A tryptophan in a loop near the C-terminus was the most distinctive residue of the site, which spanned helices and loops of a helix-turn-helix domain protein from Veillonella. The binder was a 119-residue nanobody (VHH). All structures and outcomes here came from computation, and no affinity was measured.

Target: MKKTLTVEEAAQMMGITPQHLRASLRLNKYPLWGTAVPSASGKRFKYTIHAAPFHKYIEGGWSPEEANKGGLIL

Starting binder: QVQLQESGGGLVQAGGSLRLSCAASGSISSFNMLGWYRQAPGKLRELVAAITSNGVTMYADSVKGRFTISRDNAKNTVYLQMNSLKAEDTAVYYCNARRFDAIDAEQYWGQGTQVTVSS

Numbering is sequential along each chain rather than following an antibody scheme, and residues belong to the binder unless marked as the target's. Each variant was built on, and compared with, the best design so far, called the parent.

## Variant 1

N32K + V56I + R98K + A102S altered all three CDR loops. N32 had hydrogen-bonded to the backbone of target G15, R98 to the backbone of target Y57, and the A102 backbone to target K29. V56 had rested on target Q12.

Under these substitutions, predicted binding was worse, and no reliable pose emerged. Lysine keeps arginine's charge but not its spread of hydrogen-bond donors, one possible cause among several.

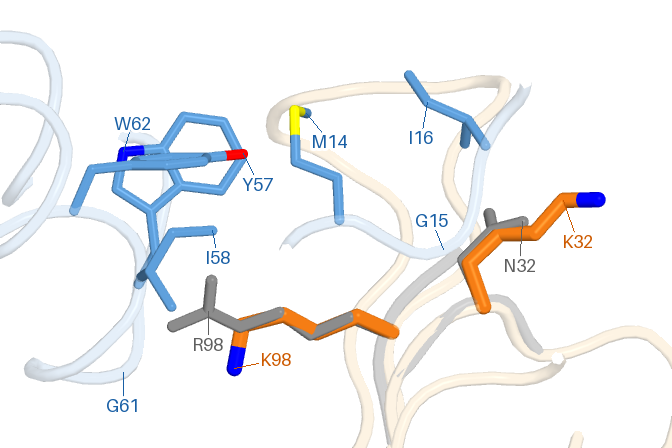
R98K and N32K, overlaid on the parent's pose near target G15 and Y57, with old side chains gray, new ones orange and target residues blue. Only one of the repeated predictions is pictured each time, with dashes for its possible hydrogen bonds; the description keeps to bonds found in a majority of the models.

## Variant 2

N32M + S53F + R98L + D101Y replaced the residues bonded to the backbone of target G15 (N32 and S53 of CDR2) and target Y57 (R98). D101 had only grazed target H20 and K29.

Predicted affinity after these changes was reduced, and the binder could not be placed with confidence. Methionine, phenylalanine and leucine lack side-chain donors, which may have left the target backbone without partners.

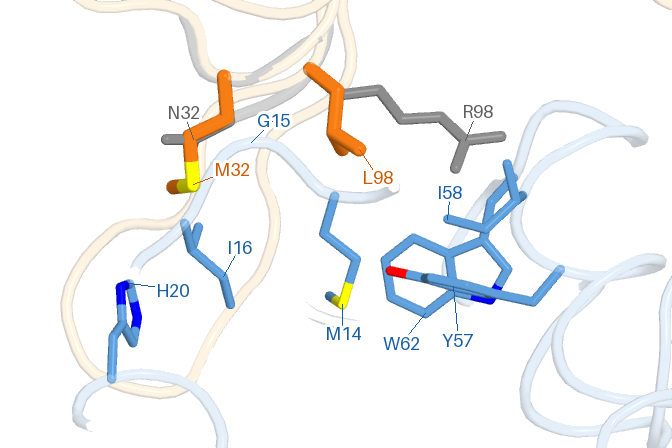
R98L and N32M, overlaid on the parent's pose near target G15, I16 and Y57.

## Variant 3

S53P + I103R changed the serine bonded to target G15 and a CDR3 isoleucine that brushed target K29.

When the pair was introduced into the parent, predicted binding declined and the pose became uncertain. Proline cannot donate a hydrogen bond, and arginine may have been repelled by the nearby lysine.

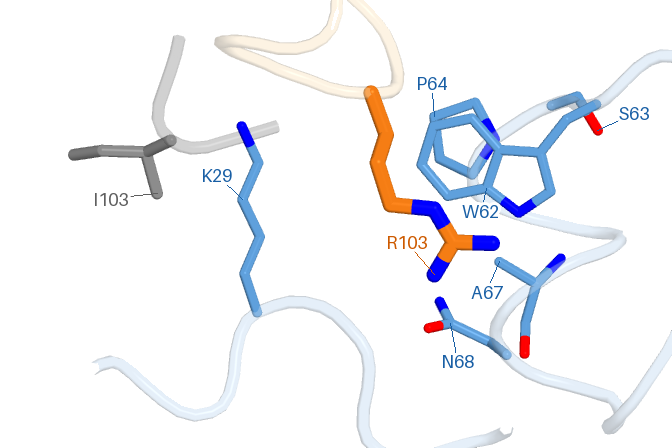
I103R, overlaid on the parent's pose near target K29, W62 and P64.

## Variant 4

R98L + F100L + D104N + Q107R was confined to CDR3. R98 had contacted target Y57 and G61, and F100 had packed against target M14, I16 and Y57. D104 had skimmed target K29, and Q107 had lain on target W62.

With these in the binder, predicted affinity held about level, and the parent was retained. The pose differed: L98 met target M14, L100 kept the phenylalanine's packing partners, N104 bonded to the backbone of target W62, and R107 grazed target I58. The new contacts may have offset those lost.

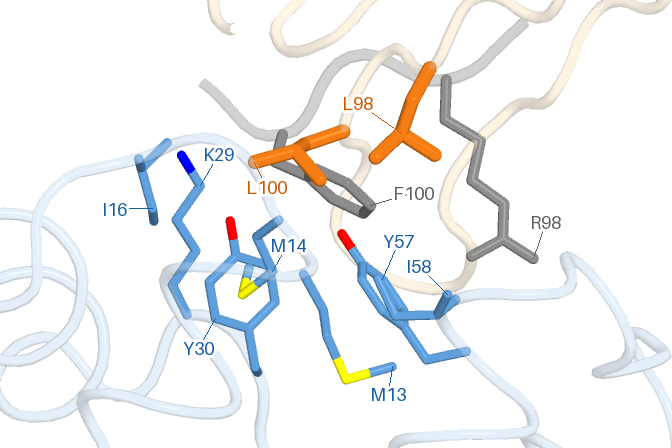
F100L and R98L near target M14, I16 and Y57.

## Variant 5

N32S + M33F + N54G + R98L changed the backbone partners of target G15 and Y57, along with M33, which had packed on target I58. N54 had lightly touched target Q12 and G15.

In a word, the prediction was worse. No dependable pose was found. R98L had just been tolerated in another combination, so the shorter residue at 32 or the rigid ring at 33 may have contributed.

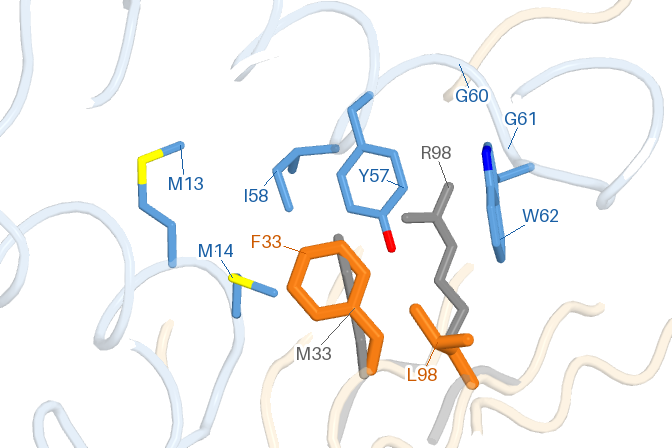
R98L and M33F, overlaid on the parent's pose near target M14, Y57 and I58.

## Variant 6

M33W + S53Y + R98W + A105M enlarged residues that had contacted target I58, G15 and Y57, respectively, plus an alanine at the fringe of target K29 and Y57.

Under this set, modelled binding was worse, with no trustworthy placement. Three added aromatic side chains may have crowded the interface.

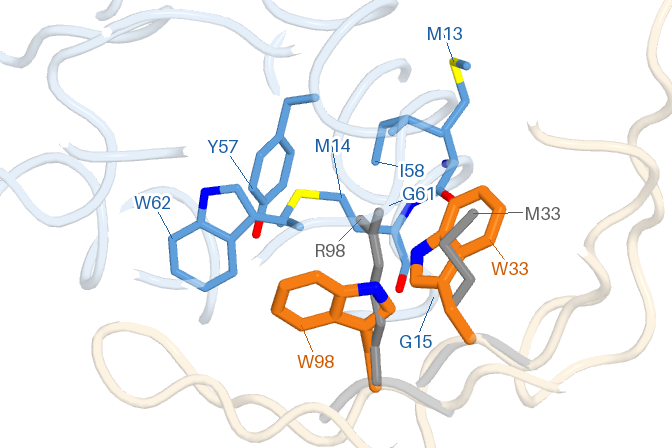
R98W and M33W, overlaid on the parent's pose near target Y57, I58 and W62.

## Variant 7

T52P + R98D + F100W + A102S altered T52, which had rested on target G15, and the CDR3 contacts to target Y57, the M14/I16 patch and K29.

Expected affinity after these substitutions was reduced, and the pose was unresolved. Aspartate cannot donate to a backbone carbonyl as arginine does, though the proline or the larger ring could also have interfered.

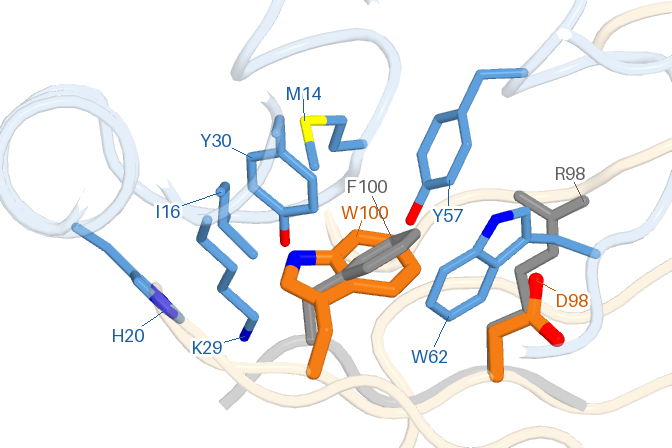
F100W and R98D, overlaid on the parent's pose near target M14, I16 and Y57.

## Variant 8

S53N + D101E + A102I + A105E changed the serine bonded to target G15 and three CDR3 residues. The A102 backbone had bonded to target K29, while D101 and A105 had made only marginal contact.

When these entered the parent, predicted binding improved greatly, and this variant became the parent. N53 kept the bond to target G15 and also packed against it. The E101 backbone bonded to target H20 and K29. I102 packed on target H20 and A23, with backbone bonds to target H20 and S24. E105 bonded to target Y57 and lay against target P64, and the unchanged I103 reached target L27.

CDR3 appeared to have settled along the helix carrying target H20, where isoleucine offers more nonpolar surface than alanine. No single substitution could be credited.

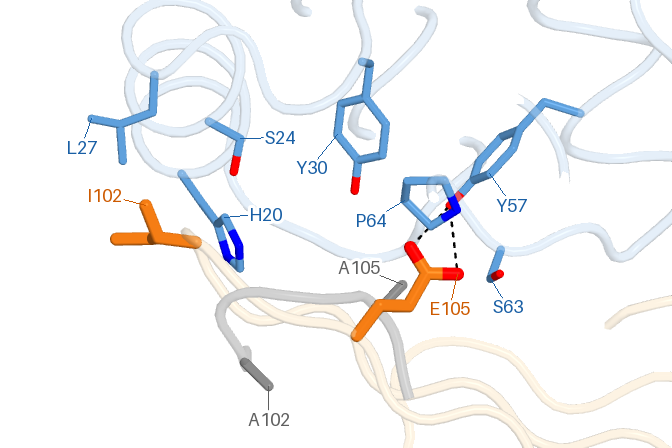
A102I and A105E near target H20, S24, Y57 and P64, with the old binder overlaid on the new pose.

## Variant 9

T52N + N53W changed two CDR2 residues that had packed on target G15. N53 had also bonded to its backbone.

With both in the binder, predicted affinity fell. N52 gained a bond to the backbone of target Q12, but W53 only packed on target G15, and framework Y37 lost contact with target G60. The new bond apparently did not make up for these losses.

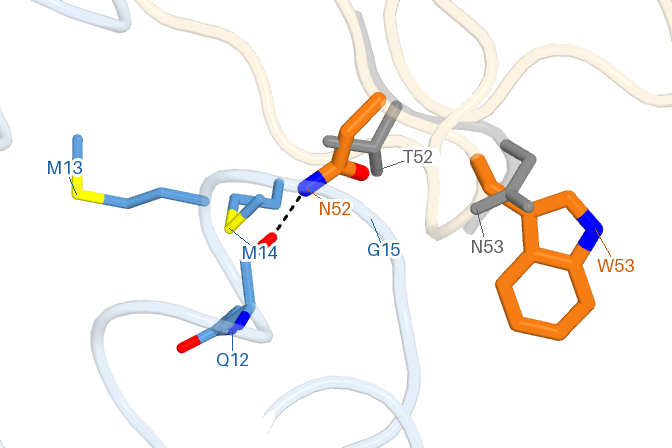
T52N and N53W near target Q12 and G15.

## Variant 10

M33L + N53S + E101D + D104P restored the starting residues at 53 and 101, where the parent had bonded to target G15, H20 and K29. M33 had packed on target M14 and I58, and the D104 backbone had bonded to target K29.

The predicted result, in short, was worse. L33 kept only target I58, S53 and D101 made slight contact, and P104 made none consistently. I102 also lost its packing on target H20 and A23. Proline, which is rigid and lacks a backbone NH, may have reshaped CDR3.

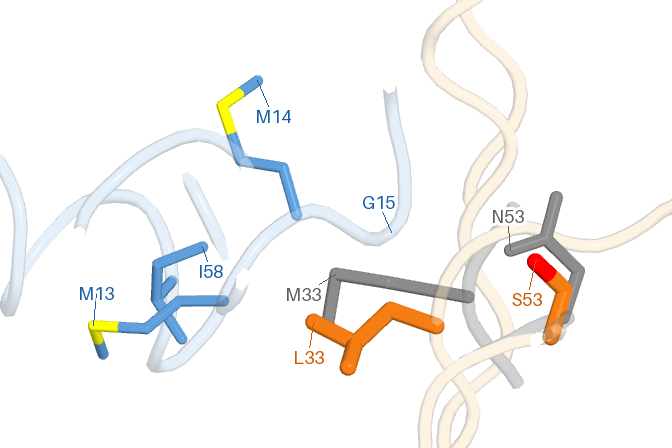
M33L and N53S near target M14, G15 and I58.

## Variant 11

N32Y + R98W put aromatics at two polar contacts. N32 had bonded to the backbone of target G15, and R98 now bonded to target Y57 and the backbone of target W62.

Under this pair, predicted binding was far worse, and no credible pose remained. The rings probably could not reproduce those hydrogen bonds in the space available.

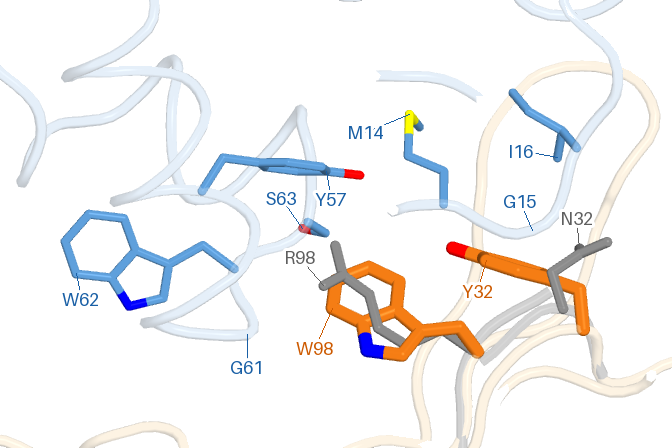
R98W and N32Y, overlaid on the parent's pose near target G15, Y57 and W62.

## Variant 12

R98F + E105V replaced two CDR3 side chains bonded to target Y57. R98 had also reached target W62, and E105 target P64.

Computed affinity after the change was sharply reduced, and the binder had no well-defined position. Removing both polar groups may have left that tyrosine poorly matched.

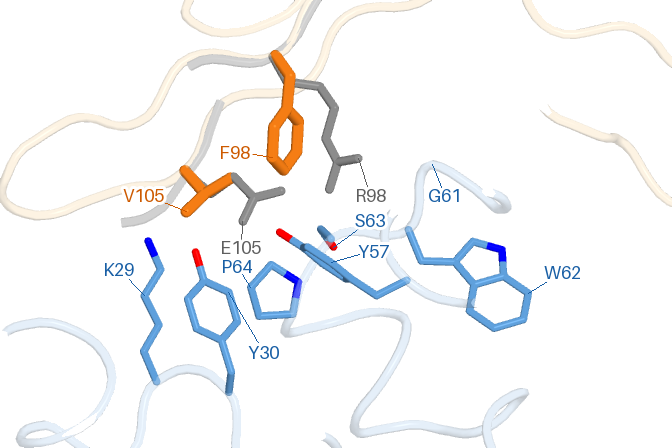
R98F and E105V, overlaid on the parent's pose near target Y57, W62 and P64.

## Variant 13

N32Q + I103L lengthened the amide bonded to target G15 and moved the branch point of the side chain resting on target L27.

When these were introduced, predicted binding declined. L103 still packed on target L27, and Q32 on target G15 and I16, but the hydrogen bond was gone. The extra methylene probably put the amide out of register, although a cost from I103L was not excluded.

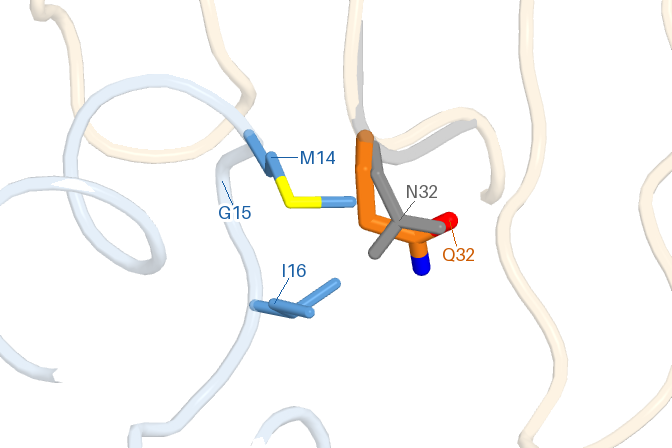
N32Q near target M14, G15 and I16.

## Variant 14

E101N + I102D changed residues whose backbones had bonded to target H20, S24 and K29. I102 had also packed on target H20 and A23.

With the pair in place, predicted affinity fell. N101 kept only the bond to target K29, and D102 made glancing contacts. F100 lost target Y57, and I103 lost target L27. A short, charged side chain likely suited this helix face poorly, loosening the neighbouring residues too.

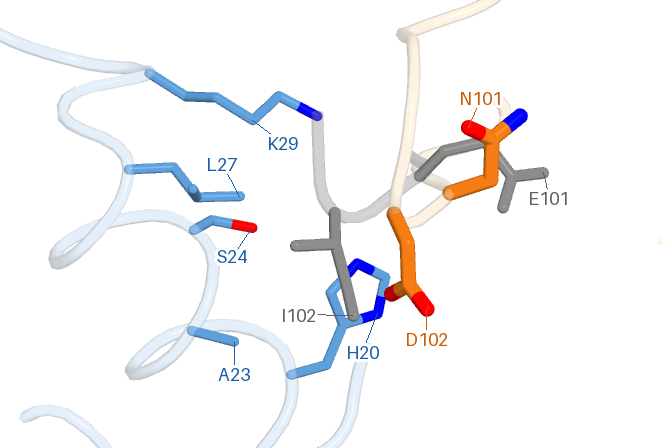
I102D and E101N near target H20, A23, L27 and K29.

## Variant 15

M58G + F100K removed a CDR2 side chain that had grazed target M13 and replaced the ring seated on target M14, I16 and Y57.

Put briefly, the prediction was far worse, with no convincing pose. A charge in that hydrophobic patch was the likelier cause, though glycine may also have loosened CDR2.

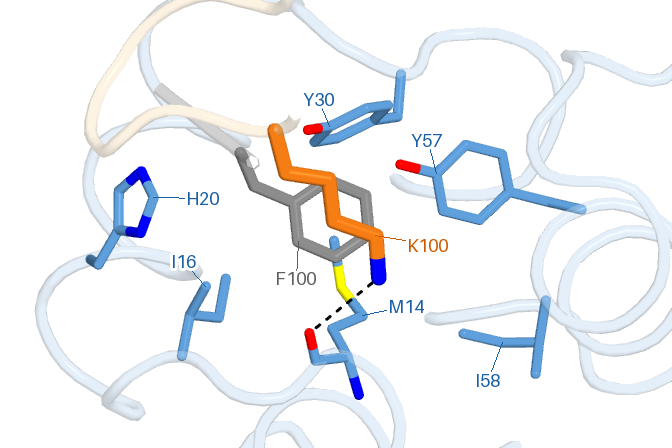
F100K near target M14, I16 and Y57.

## Variant 16

M33G + T52A + I102L + I103L trimmed the residues on target M14, I58 and G15, and reshaped those on target H20, A23 and L27.

Under these substitutions, modelled binding was far worse, and the pose could not be established. Lost packing at 33 and 52 was a plausible cause, but could not be separated from the leucine swaps.

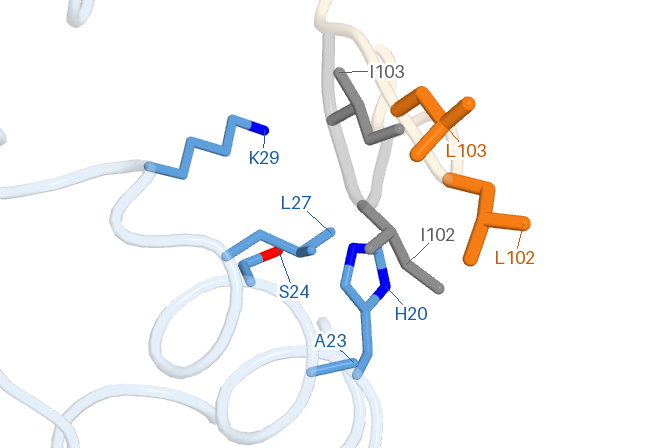
I102L and I103L, overlaid on the parent's pose near target H20, A23 and L27.

## Variant 17

N32F + T52Y + E101D + Q107R enlarged two residues beside target G15. E101 had made backbone bonds to target H20 and K29, and Q107 had bonded to the backbone of target G61.

Predicted affinity after this set was greatly reduced, with no secure placement. Two rings may have prevented a close approach to the glycine, and phenylalanine could not supply the asparagine's hydrogen bond.

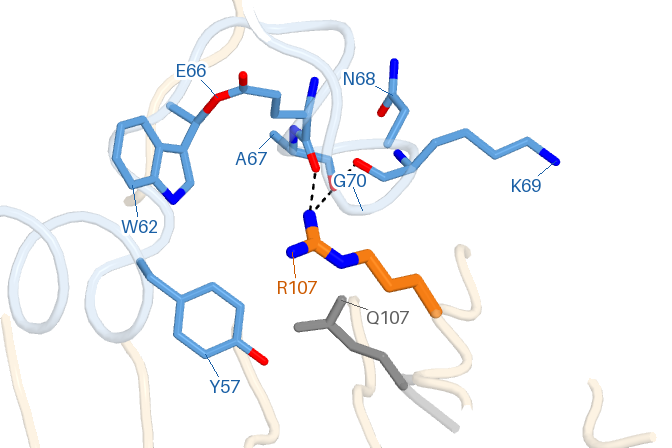
Q107R near target Y57, W62 and E66.

## Variant 18

M33L + E105T changed the methionine on target M14 and I58, and the glutamate that had bonded to target Y57 and packed on target P64.

When these were introduced into the parent, predicted binding improved, and both were kept. L33 packed on target I58, T105 bonded to target K29, and R98 shifted its bond from the side chain of target Y57 to the backbone. I102 lost its backbone bond to target H20.

The small hydroxyl side chain may have fitted better beside the lysine, but the contacts did not clearly explain the gain. M33L had also appeared in the poorer variant 10, so its own effect remained uncertain.

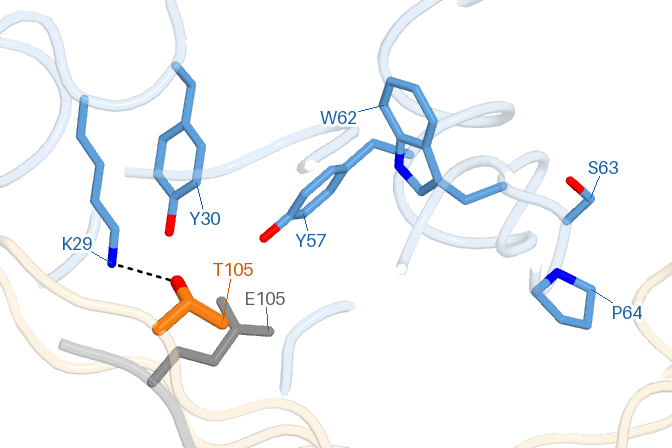
E105T near target K29, Y57 and P64.

## Final design

Variant 18 was the best overall, carrying M33L + S53N + D101E + A102I + A105T relative to the start. Its predicted binding was far better than the starting binder's, although confidence in the modelled interface was only moderate.

Final binder: QVQLQESGGGLVQAGGSLRLSCAASGSISSFNLLGWYRQAPGKLRELVAAITNNGVTMYADSVKGRFTISRDNAKNTVYLQMNSLKAEDTAVYYCNARRFEIIDTEQYWGQGTQVTVSS

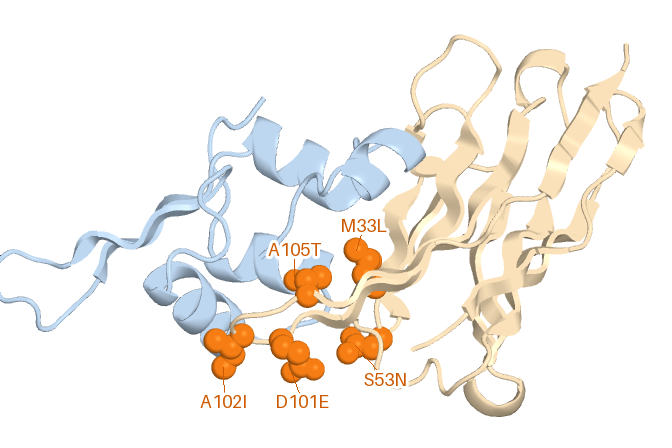
The final complex, with the target pale blue, the binder pale orange and side chains that differ from the start as orange spheres.

## What the predictions favored

Around target G15, the predictions favored compact polar residues: asparagines at 32 and 53 to bond to the exposed backbone, with T52 packed alongside. Target M14, I16 and Y57 called for a hydrophobic residue at 100, preferably the phenylalanine, as leucine was tolerated only in a different pose. Target I58 suited leucine or methionine at 33.

R98 bonded to the backbone of target Y57 and I58, and all but one of the variants replacing it lost a reliable pose. Framework Y37, R45 and L47, which were never varied, covered the target stretch from I58 to S63, including W62.

Along target H20, A23 and L27, the favored arrangement was isoleucines at 102 and 103. It was supported by backbone bonds from E101, I102 and D104 to target H20, S24 and K29, and by a polar residue at 105, best as threonine.

The predictions disfavored variants with aromatics at 32, 33, 52, 53 or 98, charges at 100 or 102, or prolines at 52, 53 or 104. Every variant combined several substitutions, so these preferences were inferred from combinations rather than established position by position.